The site considered here on TusB, a sulfurtransferase complex subunit from Candidatus Lokiarchaeota, poses a problem of mixed chemistry. Nonpolar side chains lie among aspartates, basic residues and a histidine, so a binder has to cover greasy surface while accommodating polar groups that are otherwise in water. The binder is a 78-residue minibinder that meets this site with two helices. All structures and binding outcomes here are computed predictions, not measurements.

Target sequence: MVVQMEKIKKLVYLFGFSTRKSTSINNLYNIVKEQTKDANITVVLIHDGVIGTPKKGVMPTSLNLLLNLPIAVFAMTPDLLARGIDPDSVDTRIRCIEYDVLVDILAQTPKIASWM

Starting binder: SKKEIYKELIKQLKIFRRYFEKLNKLKDKKQYIVDNSSSSKAVKSAKKEIEILNKLAKDSFESFLEKFSKLVKKYKNQ

A model of the two together, with the target as the first chain:
Amino acid sequence: MVVQMEKIKKLVYLFGFSTRKSTSINNLYNIVKEQTKDANITVVLIHDGVIGTPKKGVMPTSLNLLLNLPIAVFAMTPDLLARGIDPDSVDTRIRCIEYDVLVDILAQTPKIASWM
Amino acid sequence: SKKEIYKELIKQLKIFRRYFEKLNKLKDKKQYIVDNSSSSKAVKSAKKEIEILNKLAKDSFESFLEKFSKLVKKYKNQ
Repeated sequence: MVVQMEKIKKLVYLFGFSTRKSTSINNLYNIVKEQTKDANITVVLIHDGVIGTPKKGVMPTSLNLLLNLPIAVFAMTPDLLARGIDPDSVDTRIRCIEYDVLVDILAQTPKIASWM
Repeated sequence: SKKEIYKELIKQLKIFRRYFEKLNKLKDKKQYIVDNSSSSKAVKSAKKEIEILNKLAKDSFESFLEKFSKLVKKYKNQ
């Protein structure tokens, strides 16, 4: 008998409340790690959430762990540019996007999850 | 029109972004006091201010989600 896993939730996390500490991103990682089993997870890095994304820099450990999960991760190009980060320097596991793509992502998702 | 609603969605994202960055900069200033001040009164006051800023950030995010969700419904109905 084939078990059908038909109820796939779509969740989008807007992550931008991170500070210099990695606590918020580690909490997100632990939640998303479990949720990927039953949901399609998208994480959009906004504001200060885009810090640490370049390949050459020291990437926060929890961000690197998050990027190894079977999820889609985006970073807002306007936020990168505002912080002097070249989008071309960003880790290839992260897609840099503009507002039009963000609107489309949010509009396609039946539920937008806030992190806490 | 669909084009006008789309522009409004982008505008609301930009407004949310600006306000949240302002709150984060204020939190960073208070966090600096927490991390560096030898005055226990100044540290305690700064911690209370950070709690207020965290609540404002949470309330602002929830308000943004409500507005955005309504605009998305309008956009899809065009």

At the start, binder helix 1 runs past target V103, Y99 and H47, while helix 2 lies against target L106, A107, I112 and S114. Each mutant is compared with its parent, the best design so far.

## Mutant 1: E21L

The predicted affinity of E21L, set against the parent, comes out behind. Binder E21, on helix 1, rests against target H47 and forms a salt bridge with target R83. The mutant has no reliable bound structure. Leucine cannot pair with arginine, so losing the charge is a plausible cause.

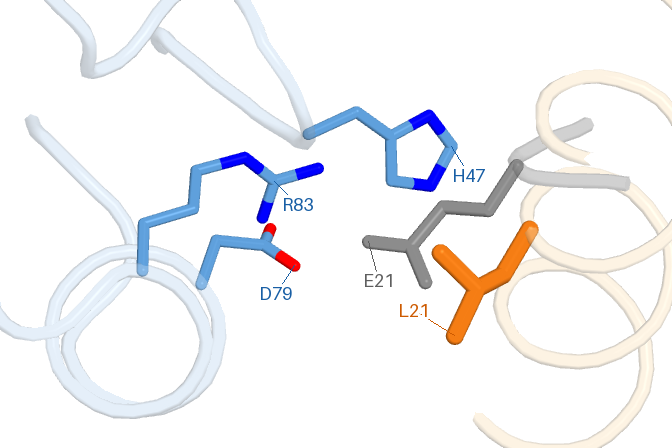
Binder mutation E21L near target H47, D79 and R83, with the old side chain gray, the new one orange and target residues blue. Only one of the repeated predictions is pictured each time, with dashes for its possible hydrogen bonds; the discussion ignores those that don't recur across predictions.

## Mutant 2: F61L

Note: F61L is expected to weaken the complex. Binder F61, on helix 2, lies against S114 in a target strand. With leucine, the binder's placement becomes uncertain, perhaps because the smaller side chain covers less of the strand than a flat ring does.

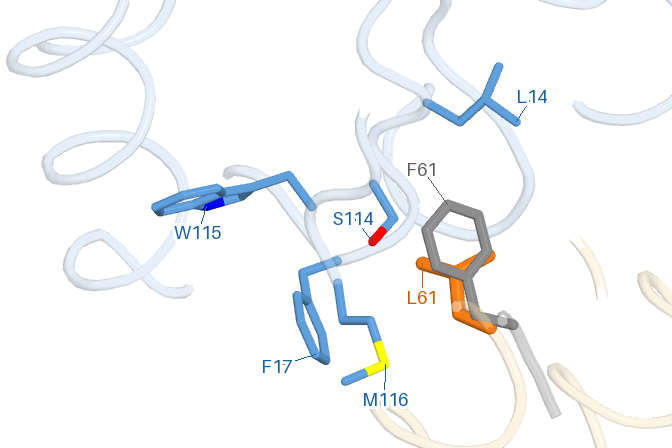
Binder mutation F61L with target S114, W115 and M116.

## Mutant 3: F61Y

The F61Y mutant is one to drop; it is predicted to bind worse. The ring that meets target S114 gains only a hydroxyl, yet no dependable complex emerges. Burying a hydroxyl without a partner is costly, and together with F61L this suggests a preference for a large, wholly nonpolar side chain.

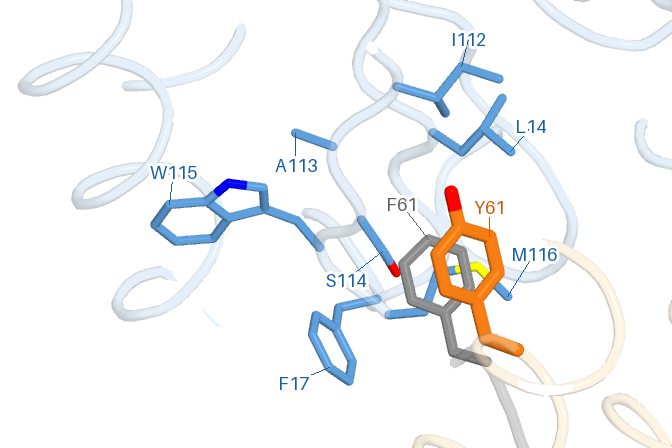
Binder mutation F61Y with target I112, A113, S114, W115 and M116.

## Mutant 4: F20Y

Introduced into the parent, F20Y produces a loss in predicted binding. Binder F20, on helix 1, has no consistent contact with the target, and the tyrosine mutant cannot be placed with confidence. The contacts do not explain this result.

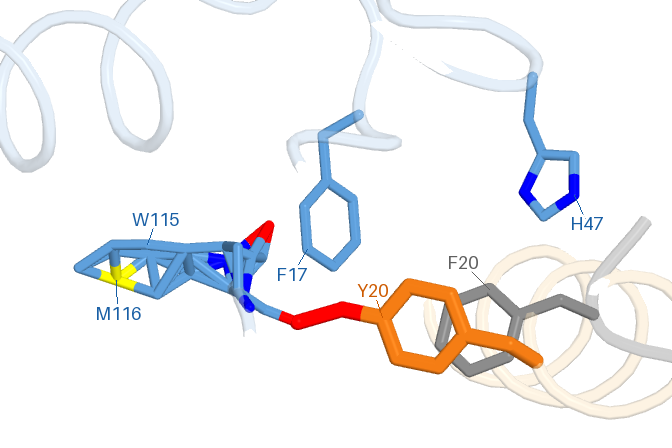
Binder mutation F20Y with target F17, H47, W115 and M116.

## Mutant 5: F68V

In computed affinity, F68V falls behind the parent. Binder F68, on helix 2, presses against target L106, whereas the mutant has no well-defined binding mode. Valine probably reaches too short a distance, and its branching next to the backbone is also less favorable in a helix.

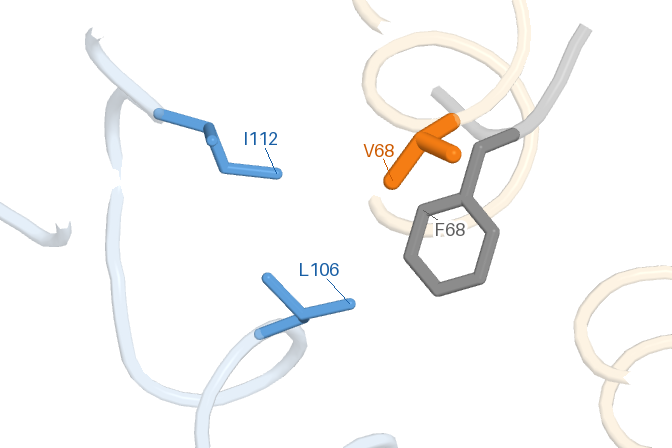
Binder mutation F68V with target L106 and I112.

## Mutant 6: K14A

Note: K14A is expected to loosen the complex. Binder K14, on helix 1, lies against target Y99, and with alanine the bound arrangement is unresolved. The methylene groups of lysine can cover an aromatic ring, so the loss may concern packing more than charge.

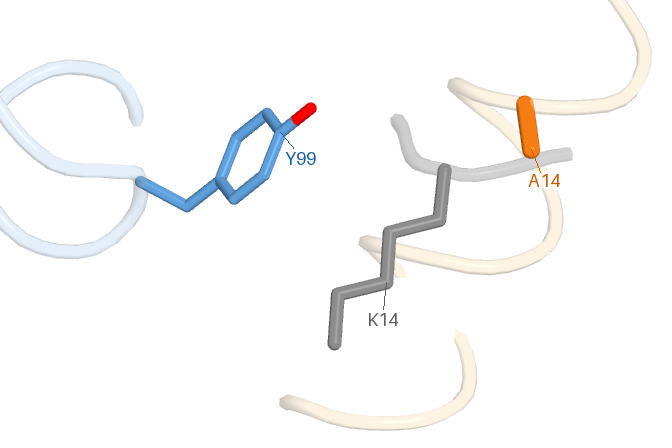
Binder mutation K14A with target Y99.

## Mutant 7: K76M

The K76M mutant is set aside; its modelled binding is worse. Binder K76, near the end of helix 2, only grazes target A107, which does little to explain why the mutant lacks a trustworthy bound structure. Every mutation so far has had that effect, suggesting that the starting interface is marginal and easily disturbed. The starting binder remains the parent.

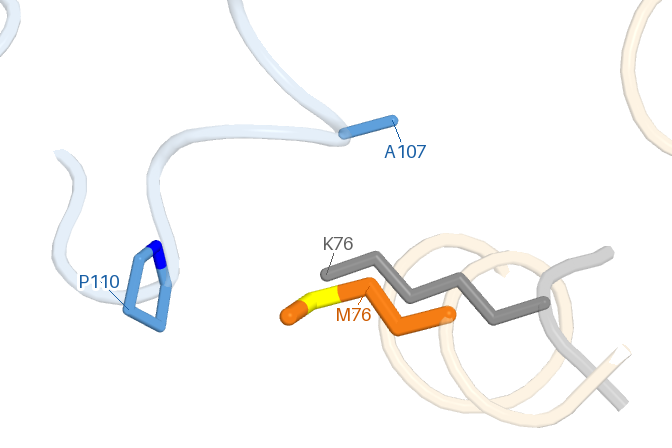
Binder mutation K76M with target A107 and P110.

## Mutant 8: L9M

Introduced into the parent, L9M produces a large gain in predicted binding. At this helix 1 position, both leucine and methionine touch target V103. The new contacts appear elsewhere: binder Y6 gains a hydrogen bond to target D104, and binder F68 reaches target A107. The unbranched, flexible methionine may fit around V103 in a way that lets both helices settle against the target. M9 is carried forward.

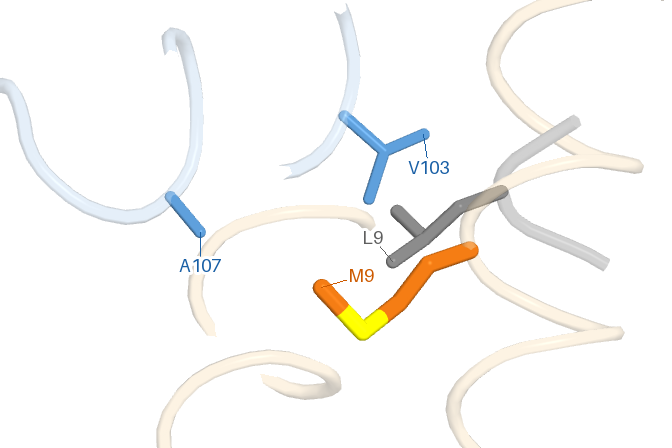
Binder mutation L9M with target V103 and A107.

## Mutant 9: D28L

The predicted affinity of D28L, set against the L9M parent, comes out about even. Binder D28, on helix 1, forms a salt bridge with target K21 but also sits near the like charge of target D48. Leucine makes no lasting target contact, while binder F16 picks up target M116. Removing an attraction and a repulsion together may roughly cancel out. The parent keeps D28.

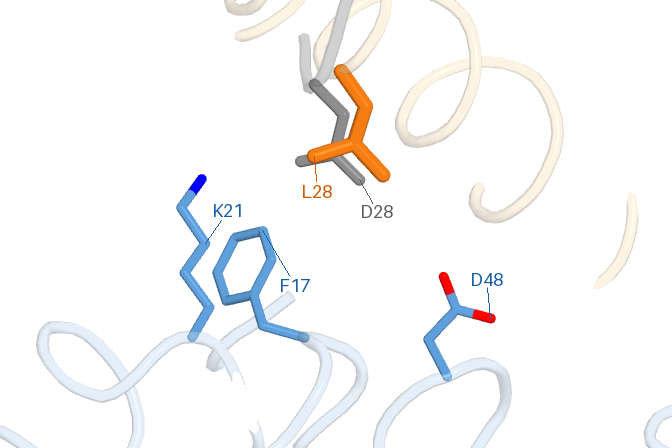
Binder mutation D28L with target F17, K21 and D48.

## Mutant 10: R17P

Note: R17P is expected to weaken the complex severely. Binder R17 lies against target H47 and Y99, hydrogen bonds to both, and forms a salt bridge with target D79. Its backbone also hydrogen bonds to H47. No credible complex remains with proline. Beyond removing the arginine contacts, proline lacks the amide hydrogen that a helix needs and probably distorts helix 1 within the interface.

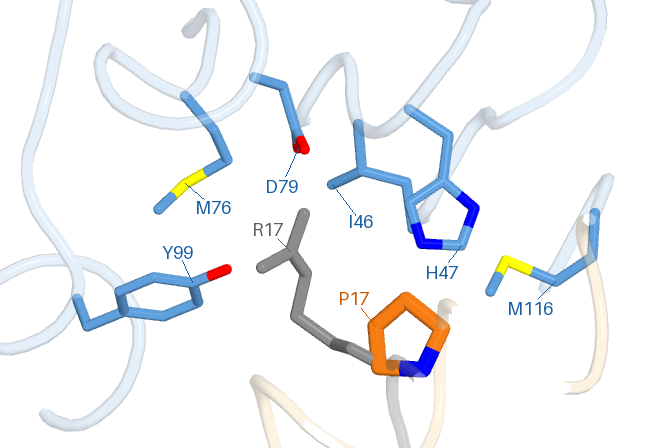
Binder mutation R17P with target H47, D79 and Y99.

## Mutant 11: F20I

The F20I mutant is a keeper; it is predicted to bind better. In the current parent, binder F20 touches target M116, and isoleucine touches both M116 and target H47. Binder F16 also gains contact with M116, and binder E21 is no longer close to the like charge of target D48. A compact aliphatic side chain seems to fit here better than a ring, which is consistent with the earlier F20Y result. I20 joins M9 in the parent.

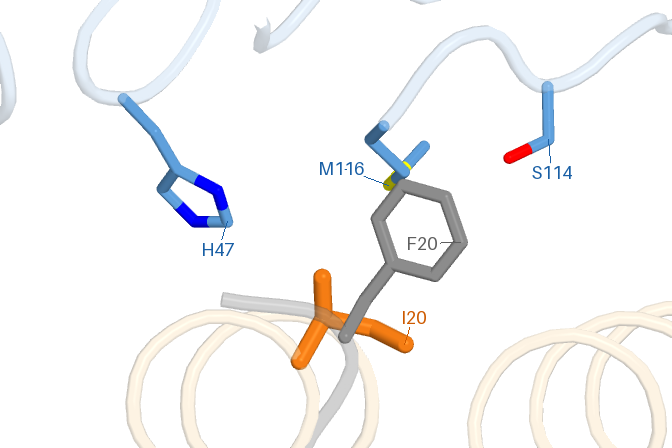
Binder mutation F20I with target H47, S114 and M116.

## Mutant 12: F68L

Introduced into the parent, F68L produces a large loss in computed binding. Binder F68 now spans target V103, L106 and A107, and the leucine mutant finds no convincing position on the target. Leucine is nonpolar and favors helices, so poor helix formation cannot account for both this result and F68V. The likelier shared cause is losing the ring's reach and breadth.

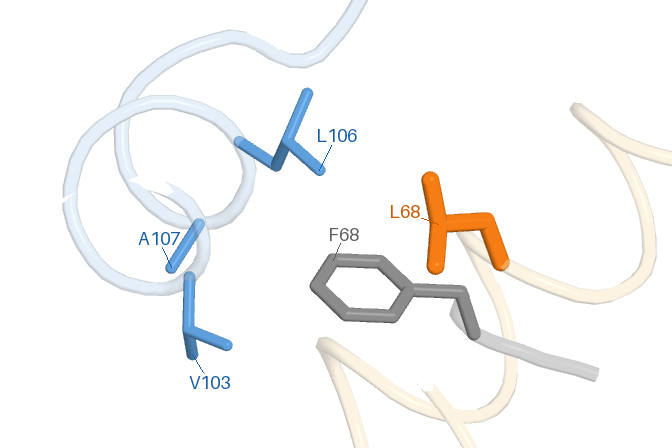
Binder mutation F68L with target V103, L106 and A107.

## Mutant 13: R17L

The predicted affinity of R17L, set against the parent, comes out ahead. Leucine keeps the packing and the backbone hydrogen bond with target H47, but gives up the salt bridge to target D79 and the contacts with target Y99. Binder I10 shifts from target Y99 to D100.

The charge therefore appears dispensable, perhaps because arginine's polar contacts do not repay the cost of stripping away its water. This also points to backbone disruption as the main problem with proline. L17 is carried forward with M9 and I20.

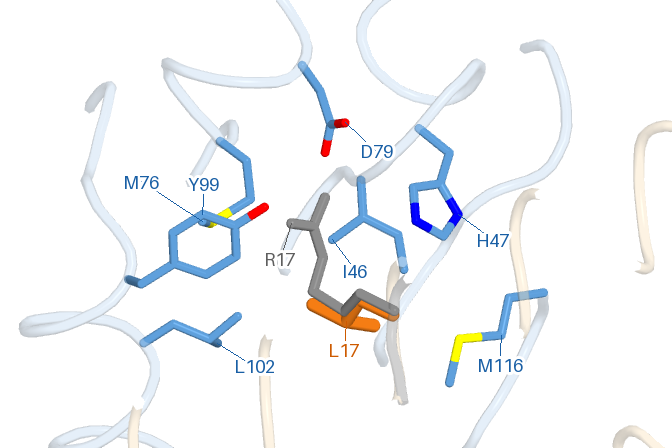
Binder mutation R17L with target H47, D79, Y99 and M116.

## Mutant 14: F16H

Note: F16H is expected to leave the strength of the complex about unchanged. Binder F16, on helix 1, rests on target M116, which histidine only brushes. Meanwhile binder L17 trades its packing on target H47 for M116, possibly making up the difference. The parent keeps F16.

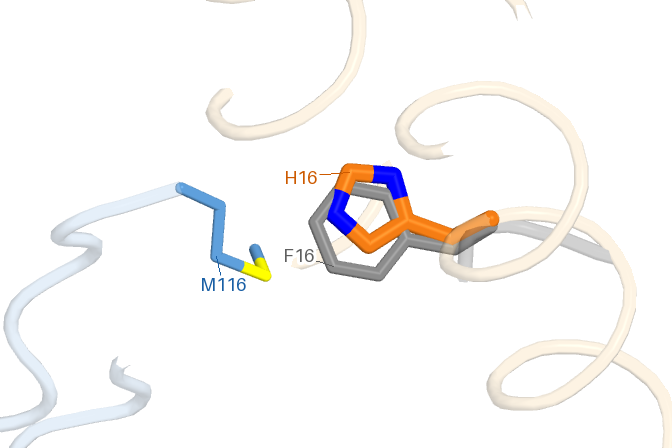
Binder mutation F16H with target M116.

## Mutant 15: I20V

The I20V mutant shows no clear gain or loss in predicted binding. Valine retains isoleucine's contacts with target H47 and M116, and binder L17 adds a contact with M116. The extra carbon of isoleucine seems unnecessary as long as a compact, branched side chain fills the space. I20 stays.

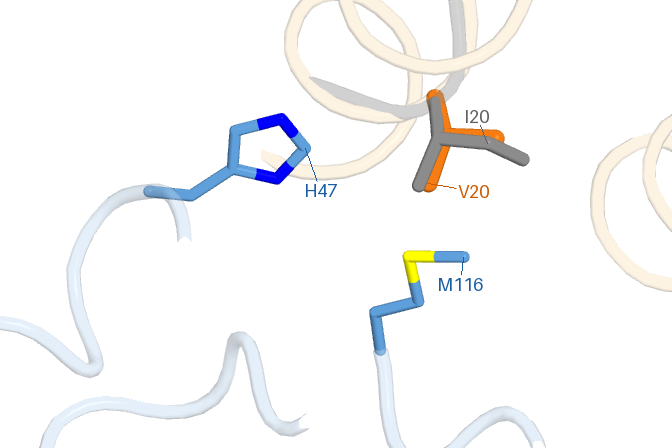
Binder mutation I20V with target H47 and M116.

## Mutant 16: F16W

Introduced into the parent, F16W produces essentially no net change in modelled binding. Tryptophan keeps the contact with target M116 and extends to target L14, while binder L17 also meets M116. The added contacts bring no evident benefit, and taken with F16H, this suggests that position 16 tolerates rings of different size and polarity. The mutation is not kept.

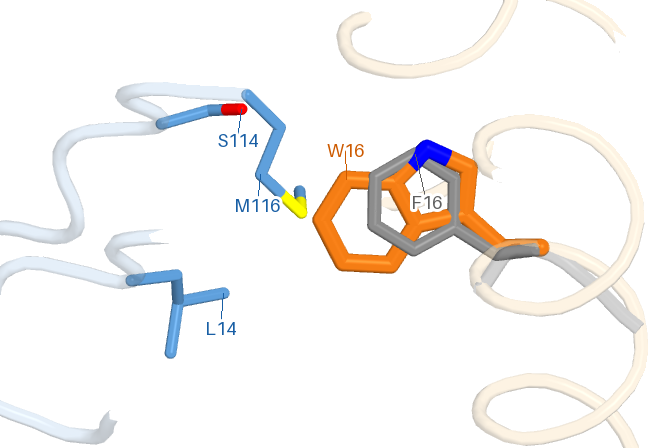
Binder mutation F16W with target L14, S114 and M116.

## What this target wants

The best design carries L9M, R17L and F20I, and is predicted to bind far better than the starting binder, with a confidently modelled interface.

Final binder: SKKEIYKEMIKQLKIFLRYIEKLNKLKDKKQYIVDNSSSSKAVKSAKKEIEILNKLAKDSFESFLEKFSKLVKKYKNQ

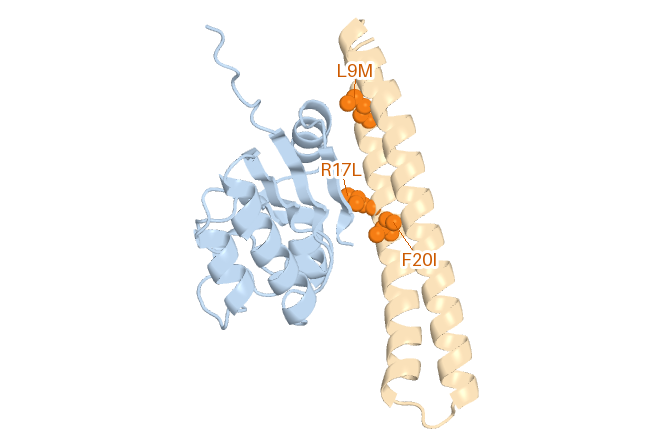
The whole final complex, with the target pale blue, the binder pale orange and the side chains that differ from the start as orange spheres.

The predictions favor nonpolar coverage of the target helix from Y99 to A107. On binder helix 1, that means methionine at position 9 against target V103, supported by Y6, I10 and L13, with the long K14 side chain against target Y99. Binder Y6 adds hydrogen bonds to target D104 and the backbone of D100. Around target H47 and M116, they favor leucine at binder position 17, isoleucine or valine at 20, and glutamate at 21 to pair with target R83.

On binder helix 2, phenylalanine is preferred at both 61, over target I112 to S114 and M116, and 68, over target V103, L106 and A107. Binder positions 16 and 28 tolerate the replacements tried.

The changes to avoid, by these predictions, are proline at 17, smaller aliphatic side chains at 61 or 68, and tyrosine at 20 or 61. K14A, E21L and K76M are also disfavored, though these, like the tyrosine mutations and F61L, are tested only in the starting binder.